A phenylalanine in a loop, two residues along from a tryptophan, gives this site its character: an aromatic patch with acidic and basic side chains around it. The target is translation initiation factor 1A from Candidatus Marsarchaeota group 2, possibly just one domain of it, and the binder is a helical minibinder of 83 residues. All structures and changes in binding described here are computed predictions, with no experiment behind them.

Target sequence: MVEANTPSDKELRKPAEGELLGVIIQLVGYDRAKVRCSDYKVRVCRIPGRMKKKIWLRENDIVLVAPWDFQSDTRGDIVYKYEKDEVRKLKSLGIQLPE

Starting design: DEEDEEDEEDEEGEEDEEEAYERIGRARWQIDGIAEWMVEQGMSQRDARRLAREFRRKVRSRRGRRRVMRRLRRRWDRWLAAQ

Predicted starting complex, target first:
């Protein structure tokens, strides 16, 4: 049985199963970005409409990517953007960030 | 519509509430992205939208996602062969 953990402050979003950390290397069109992912693959990732209305993405932002089950080496969806304080928390936990 | 009584999914941890809802939503968003990609490859917007709607409805849980995506892949292959 898994017990609930005691969160410290704000829960830092971590990659779920099948998600990868990535860094935006280029914005491509209105709703897409090229992302270099932690598995060293570059994917053209879609920015879902719900995220576009809430989030401003820029080059060098750290994001989570969910690769598609179709064309998974080259395509994915951006599902989360890390803010600067969250990136610092990832580093403090020893999590390797894509570069 | 096809039947989907195939049992291809393996058991995973079953989380419910928000986790299941998010996984279904992400799968449906992926289907929309694939449909947009299909338009870029030459499929008409009308056909791609209809296909996306059909396949978004088939996704009901994470366990069925792989099967739905394989069927979407097969539908794409048939479309390509007909070009």
């Amino acid at each position: 049985m898994v017990e609930a953990n005691t969160p410290s402050d704000k829960e830092l979003r971590k990659p779920a199963e099948g998600e990868l950390l990535g860094v935006i290397i280029q914005l491509v069109g209105y709703d897409r970005a090229k992302v270099r992912c932690s598995d060293y693959k570059v994917r053209v990732c879609r920015i879902p409409g719900r995220m576009k209305k809430k989030i401003w993405l820029r080059e060098n932002d750290i994001v989570l990517v969910a690769p598609w089950d179709f064309q998974s080496d080259t395509r994915g969806d951006i599902v989360y953007k890390y803010e600067k304080d969250e990136v610092r928390k990832l580093k403090s936990l020893g999590i390797q960030l894509p570069e | 519509d096809e039947e989907d009584e195939e049992d291809e999914e393996d058991e995973e941890g079953e989380e419910d509430e928000e986790e299941a809802y998010e996984r279904i939503g992400r799968a449906r968003w992926q289907i929309d992205g694939i449909a947009e990609w299909m338009v870029e490859q030459g499929m008409s917007q009308r056909d791609a939208r209809r296909l996306a709607r059909e396949f978004r409805r088939k996704v009901r849980s994470r366990r069925g996602r792989r099967r739905v995506m394989r069927r979407l892949r097969r539908r794409w292959d048939r479309w390509l062969a007909a070009q």

At the start, the binder's second helix lays Trp29, Gln30, Ile34 and Trp37 across the target's Pro48, Trp68 and Phe70, while its Arg26 and Glu40 pair with the target's Glu19 and Arg32. The fourth helix meets the target's Asp69 and Phe70. All mutations are in the binder.

The R73K mutant outperforms the starting design in silico. Arginine and lysine at this fourth-helix position both lie against the target's Phe70, so the slimmer lysine may simply fit beside the ring more easily. Elsewhere, the binder's Glu36 is no longer close to the like-charged target Asp31, and its Trp37 loses contact with the target's Arg75. Lys73 is kept.

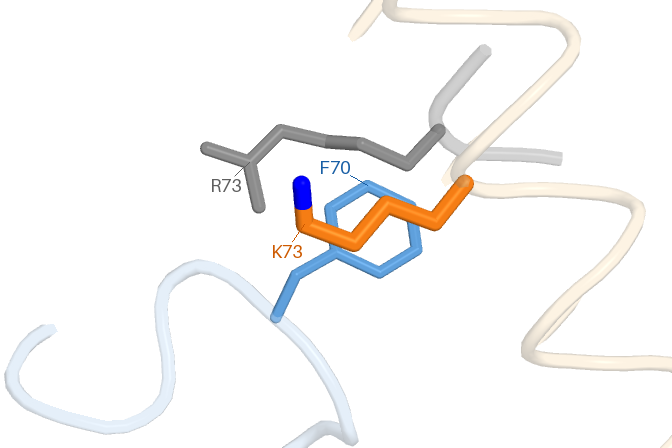
R73K beside the target's Phe70, with the old side chain in gray, the new one in orange and the target in blue. Only one of the repeated predictions is pictured each time, with dashes for its possible hydrogen bonds; the discussion ignores those that don't recur across predictions.

D16S and W29F together outperform the best design so far in silico, and both are carried forward. Position 16, in a loop, has no lasting contact with the target either way. Phe29 does what Trp29 did, resting on the target's Arg46, Pro48 and Asp77 and making a backbone hydrogen bond to Arg46. A smaller ring evidently suffices, but the contacts do not explain the gain, and the binder's Glu36 even returns to the vicinity of the target's Asp31.

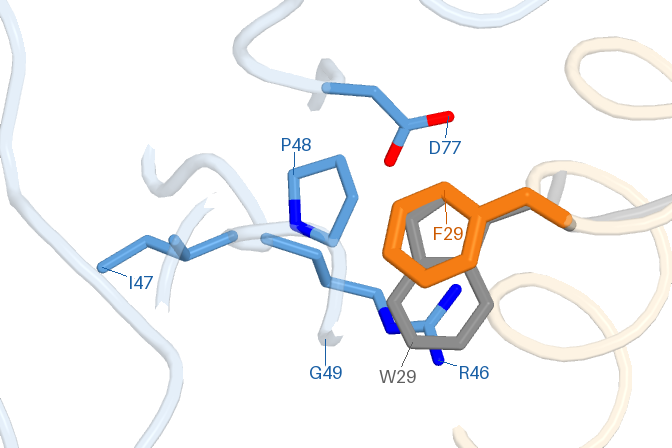
W29F among the target's Arg46, Pro48 and Asp77.

With R65I and M69D, the binder underperforms heavily in silico and can no longer be placed reliably on the target. Arg65 formed a salt bridge with the target's Asp69, and Met69 leaned against that same residue. Removing the positive partner while adding a carboxylate probably turns attraction into repulsion. Both mutations are dropped.

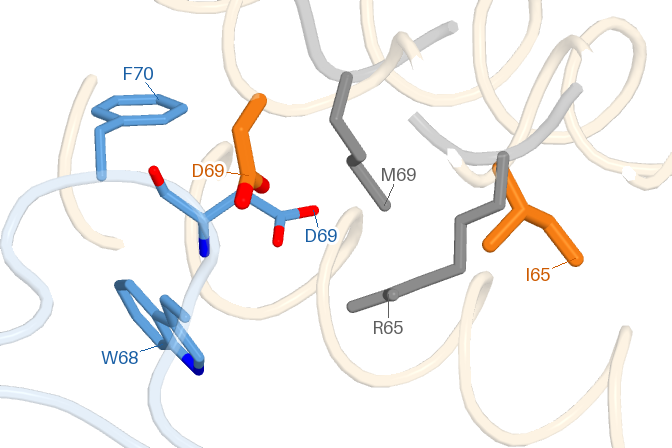
M69D and R65I laid onto the earlier pose, near the target's Trp68, Asp69 and Phe70.

D77E performs about level with the best design so far in silico and is not adopted. This fourth-helix residue keeps its charge and holds no regular contact with the target at either length.

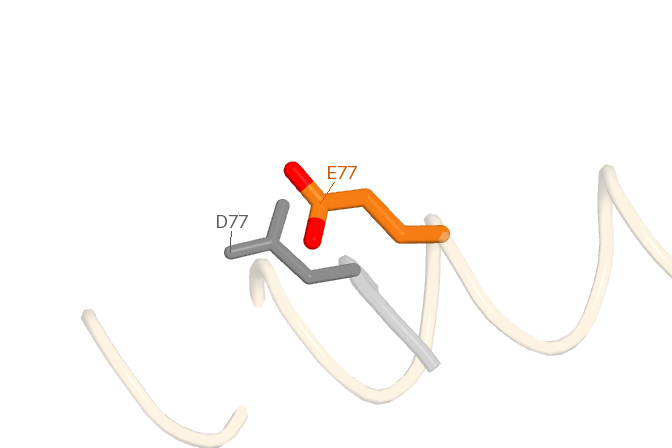
D77E, with no target residue close enough to draw.

The mutant combining G25A, D47E and D77E outperforms in silico and becomes the best design so far. The positions lie in the second, third and fourth helices, and none engages the target consistently before or after. Alanine favors a helix more than glycine does, and glutamate more than aspartate, so a steadier fold is a plausible cause. D77E did little alone, which points toward the other two or the combination.

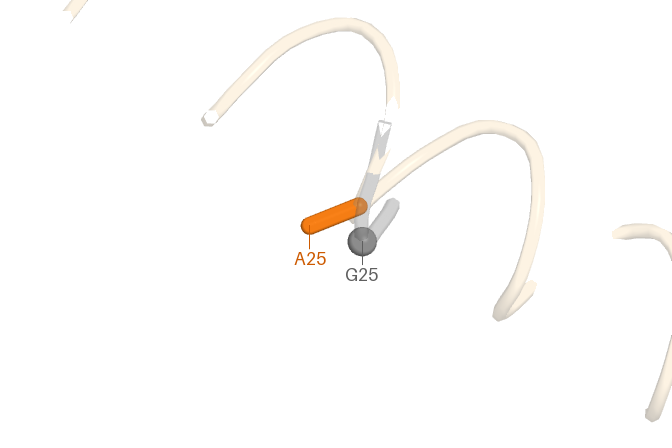
G25A, with no target residue near enough to be shown.

L80K leaves the in silico result essentially unchanged. Neither side chain at this fourth-helix position stays in touch with the target, and Leu80 is retained.

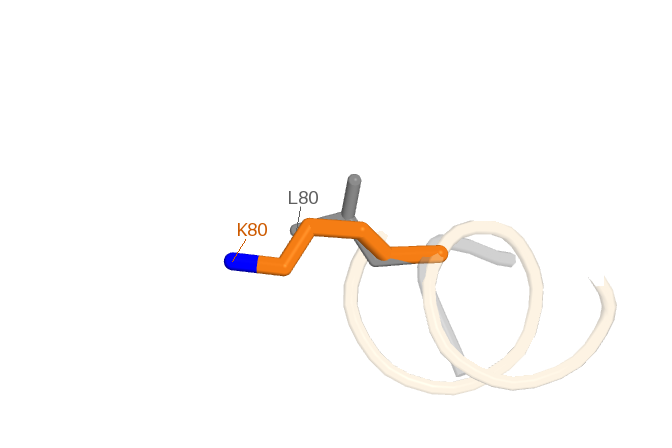
L80K, with no target residue within drawing range.

F29W with G33D underperforms by a wide margin in silico, leaving no dependable binding pose. Tryptophan at position 29 was compatible with the interface earlier, so suspicion falls on Asp33, though it is not tested alone. Gly33, in the second helix, only grazes the target's Arg46 and Trp68, and there may be no room there for a charged side chain. The pair is discarded.

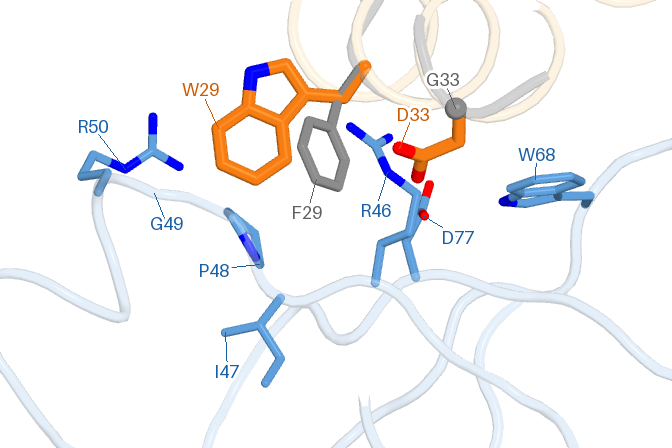
F29W and G33D superimposed on the earlier pose, with the target's Arg46, Pro48, Trp68 and Asp77.

On its own, E40K sharply underperforms the best design so far in silico. Glu40 formed salt bridges with the target's Arg32 and Arg75, whereas lysine brings a positive charge close to Arg32. A salt bridge between the binder's Glu36 and the target's Arg46 also disappears. This basic part of the target appears to need an acidic partner, and Glu40 stays.

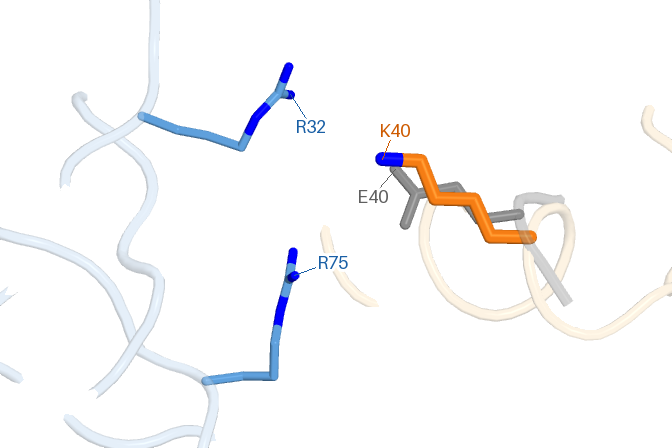
E40K facing the target's Arg32 and Arg75.

The triple mutant F29S, Q30K and R65H underperforms severely in silico and is set aside, with its position on the target uncertain. Serine lacks the ring that covered the target's Pro48. Lysine replaces a glutamine that lay on the target's Trp68 and hydrogen-bonded to the backbone of its Asp69. Histidine, shorter and mostly neutral, is a poor substitute for arginine in the salt bridge to Asp69. Any of these could be responsible.

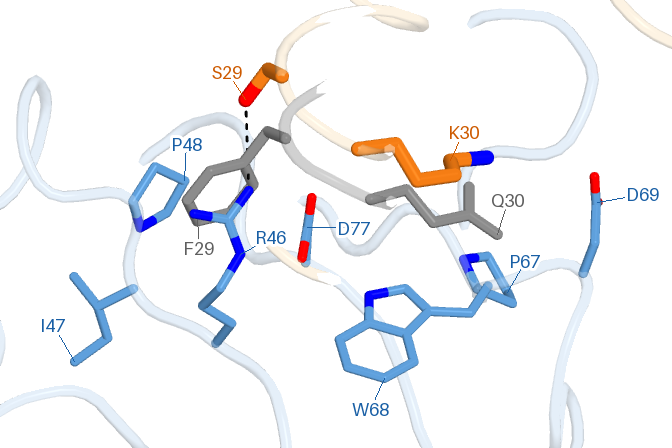
Q30K and F29S with the target's Arg46, Pro48, Trp68 and Asp69.

Pairing F29Y with Q30E also gives a mutant that underperforms greatly in silico, without a trustworthy pose. Tyrosine adds a hydroxyl to a ring lying near the target's Asp77, and glutamate swaps a hydrogen-bond donor for a negative charge beside the target's Asp69. Both changes are small in shape, so polarity and charge are the likelier problems. Neither is kept.

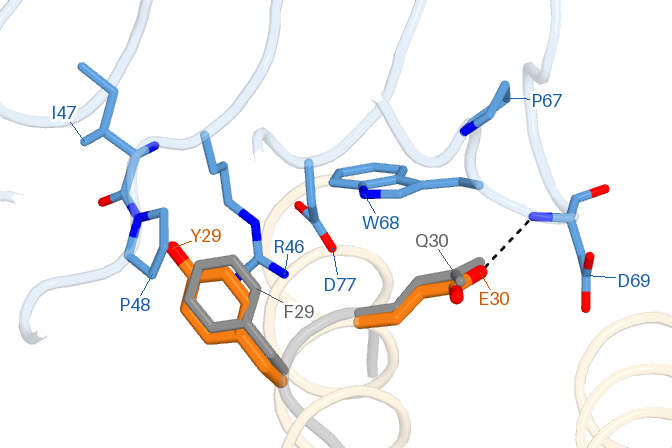
F29Y and Q30E near the target's Pro48, Trp68, Asp69 and Asp77.

I34E and G64T outperform the best design so far in silico, and both are adopted. Like isoleucine, Glu34 lies against the target's Trp68 and Phe70, but it adds a hydrogen bond to the Phe70 backbone. Around it, the binder's Met38 now reaches Phe70, Trp37 regains the target's Arg75, and Gln30 shifts its hydrogen bond from the backbone of the target's Asp69 to the side chain. Position 64, in the fourth helix, makes no persistent contact as either residue. Glu34 offers the more visible explanation, although Thr64 may contribute.

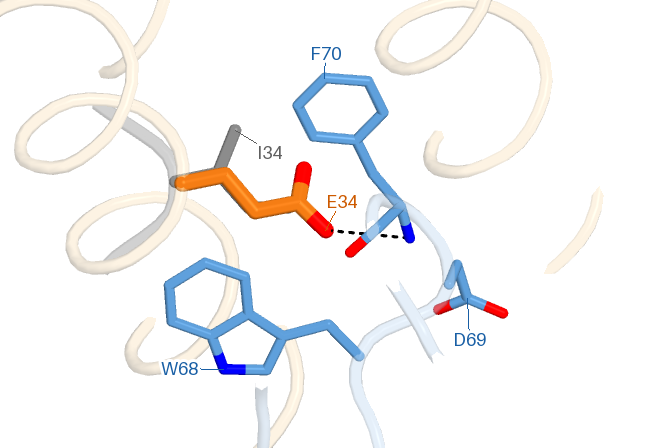
I34E against the target's Trp68, Asp69 and Phe70.

E40D plus K73M underperforms markedly in silico, and the predicted pose becomes unreliable. Aspartate keeps the charge of Glu40 but may be too short to reach the target's Arg32. Methionine could still cover the target's Phe70, yet it removes a positive charge from the neighborhood of the target's Asp69. The two effects cannot be separated, and both mutations are rejected.

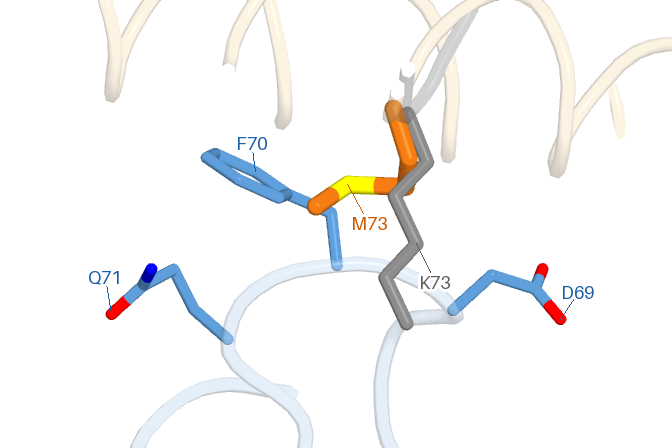
K73M placed on the earlier pose, beside the target's Asp69, Phe70 and Gln71.

A large in silico loss follows F29H and E54S, and this underperforming pair is dropped. His29 keeps the backbone hydrogen bond to the target's Arg46 and adds another to that residue, but loses the phenylalanine's packing on the target's Arg46, Pro48 and Asp77. Position 54, in the third helix, stays clear of the target. The likely lesson is that a hydrogen bond cannot replace nonpolar coverage here, though an effect of Ser54 on the fold is possible.

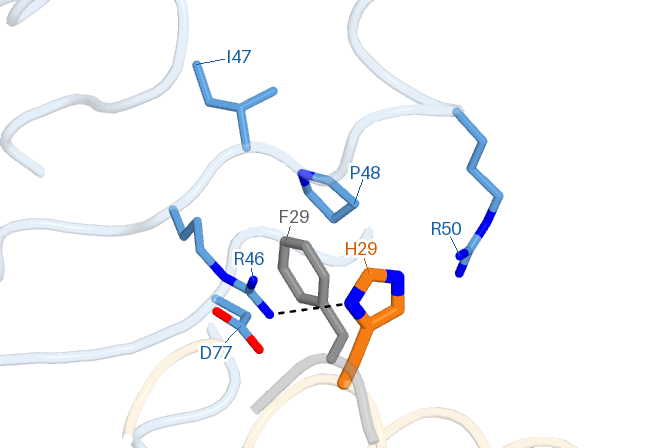
F29H with the target's Arg46, Pro48 and Asp77.

E34K underperforms steeply in silico, and no credible pose remains. Lysine cannot accept a hydrogen bond from the target's Phe70 backbone as glutamate can. That alone seems insufficient, since isoleucine managed without the bond, so the positive charge, not far from the target's Arg75, may also be unwelcome. Glu34 is retained.

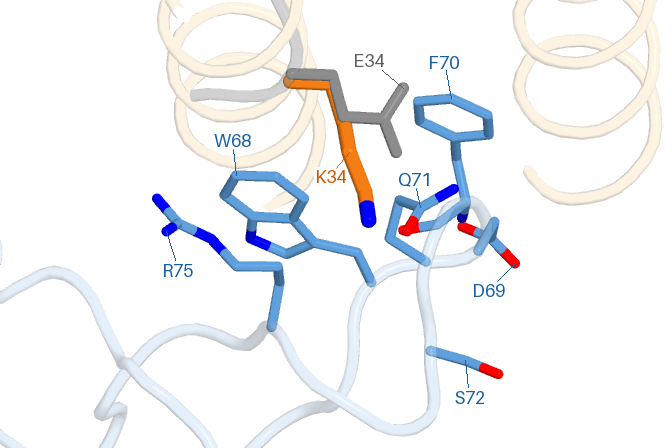
E34K overlaid on the earlier pose, with the target's Trp68, Phe70 and Arg75.

The R26V mutant falls far short in silico, underperforming the best design so far. Arg26 formed a salt bridge with the target's Glu19 and lay across its Val79, despite the like-charged target Arg13 nearby. Valine loses the bridge and only brushes Val79. The binder's Arg66 gains a salt bridge with the target's Glu17, and its Glu36 moves away from the target's Asp31, but these do not compensate. Length and charge both seem to matter, so Arg26 stays.

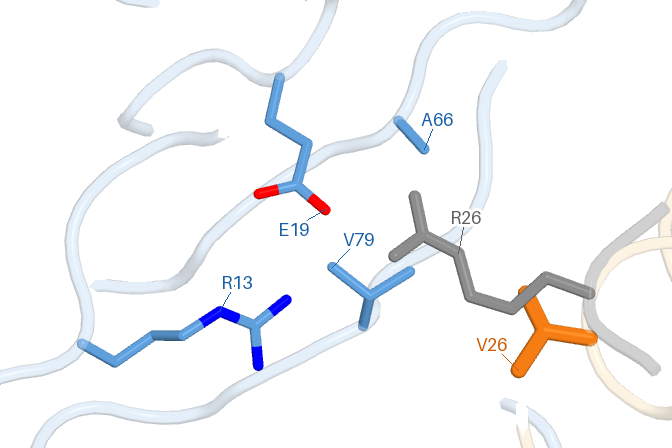
R26V near the target's Arg13, Glu19 and Val79.

Q30M underperforms dramatically in silico, leaving the binder without a well-defined placement. Methionine could plausibly lie on the target's Trp68 as glutamine does, but cannot reproduce its hydrogen bond to the target's Asp69. This single mutation suggests that the amide is essential, and Gln30 is kept.

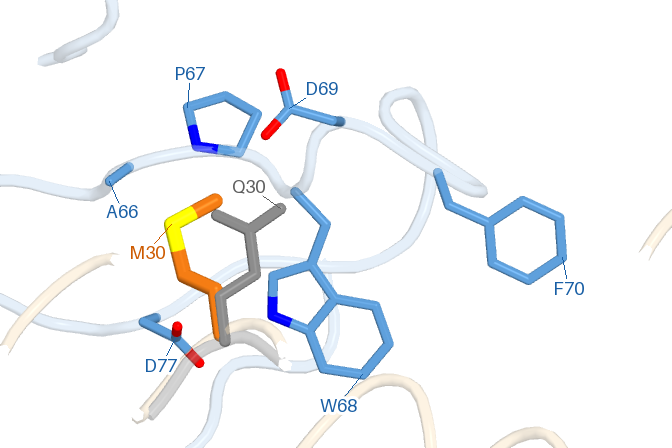
Q30M set onto the earlier pose, by the target's Trp68 and Asp69.

Together, R26L, D32S and E36Q substantially underperform in silico and yield no convincing pose. Leucine cannot form the salt bridge with the target's Glu19. The other two mutations remove negative charge near the target's Arg46, which Asp32 only skimmed and Glu36 held in a salt bridge. Losing Arg26 was costly before, so the share of the other two is unknown. None is carried forward.

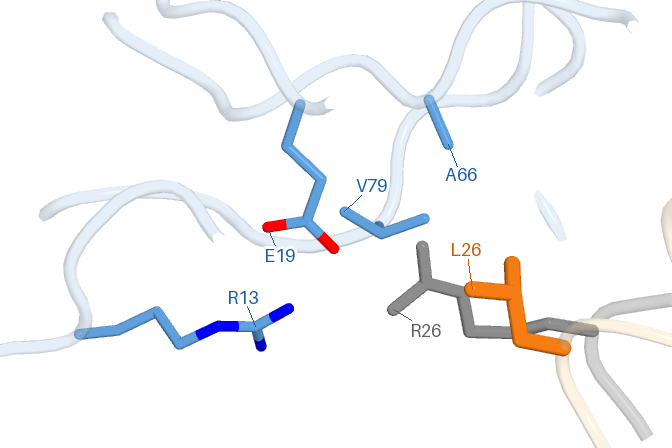
R26L with the target's Arg13, Glu19 and Val79.

R65Y combined with K73R underperforms strongly in silico and is not taken up. Tyr65 trades the salt bridge with the target's Asp69 for a hydrogen bond. Arg73 still rests on the target's Phe70 and gains a hydrogen bond to the Asp69 backbone. Arginine was already the poorer choice at position 73, and the lost charge at 65 probably adds to the cost.

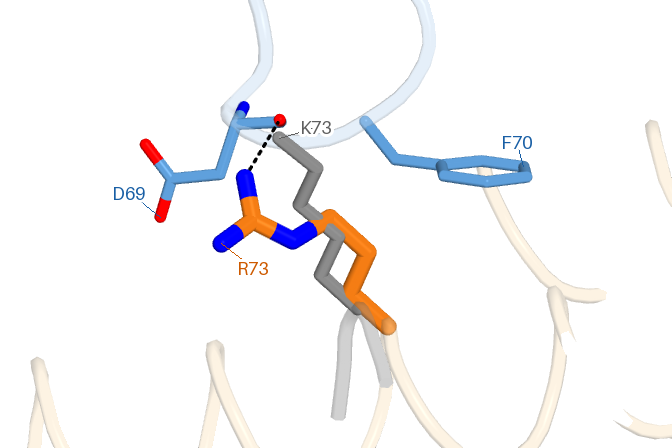
K73R beside the target's Asp69 and Phe70.

The best design overall carries D16S, G25A, W29F, I34E, D47E, G64T, R73K and D77E. It far outperforms the starting design in silico, and its interface is predicted with confidence.

Final design: DEEDEEDEEDEEGEESEEEAYERIARARFQIDGEAEWMVEQGMSQREARRLAREFRRKVRSRRTRRRVMRRLKRRWERWLAAQ

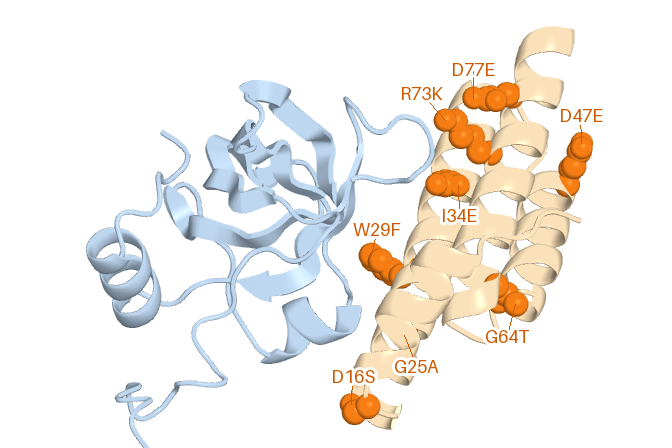
The final complex, with the target in pale blue, the binder in pale orange and side chains that differ from the start as orange spheres.

The predictions favor a binder that surrounds the target's Phe70. Here that is done by Glu34, Trp37 and Met38 from the second helix and by Lys73 and Trp76 from the fourth, joined in the final model by Glu77 and Leu80. Position 34 does best with a side chain that both packs and accepts a backbone hydrogen bond, and position 73 prefers lysine to arginine. Position 29 suits a nonpolar aromatic ring over the target's Pro48, and position 30 a glutamine spanning its Trp68 and Asp69.

Around this core, the predictions favor long side chains of complementary charge: Arg26 for the target's Glu19, Glu40 for its Arg32 and Arg65 for its Asp69, although position 65 is only ever changed alongside others. The clearest things to avoid are lysine at 34 or 40, a short hydrophobic residue at 26 and methionine at 30. Combined mutants also warn, less directly, against polar replacements at 29, a side chain crowding position 33 and new acids beside the target's Asp69. Away from the interface, helix-friendly substitutions may help.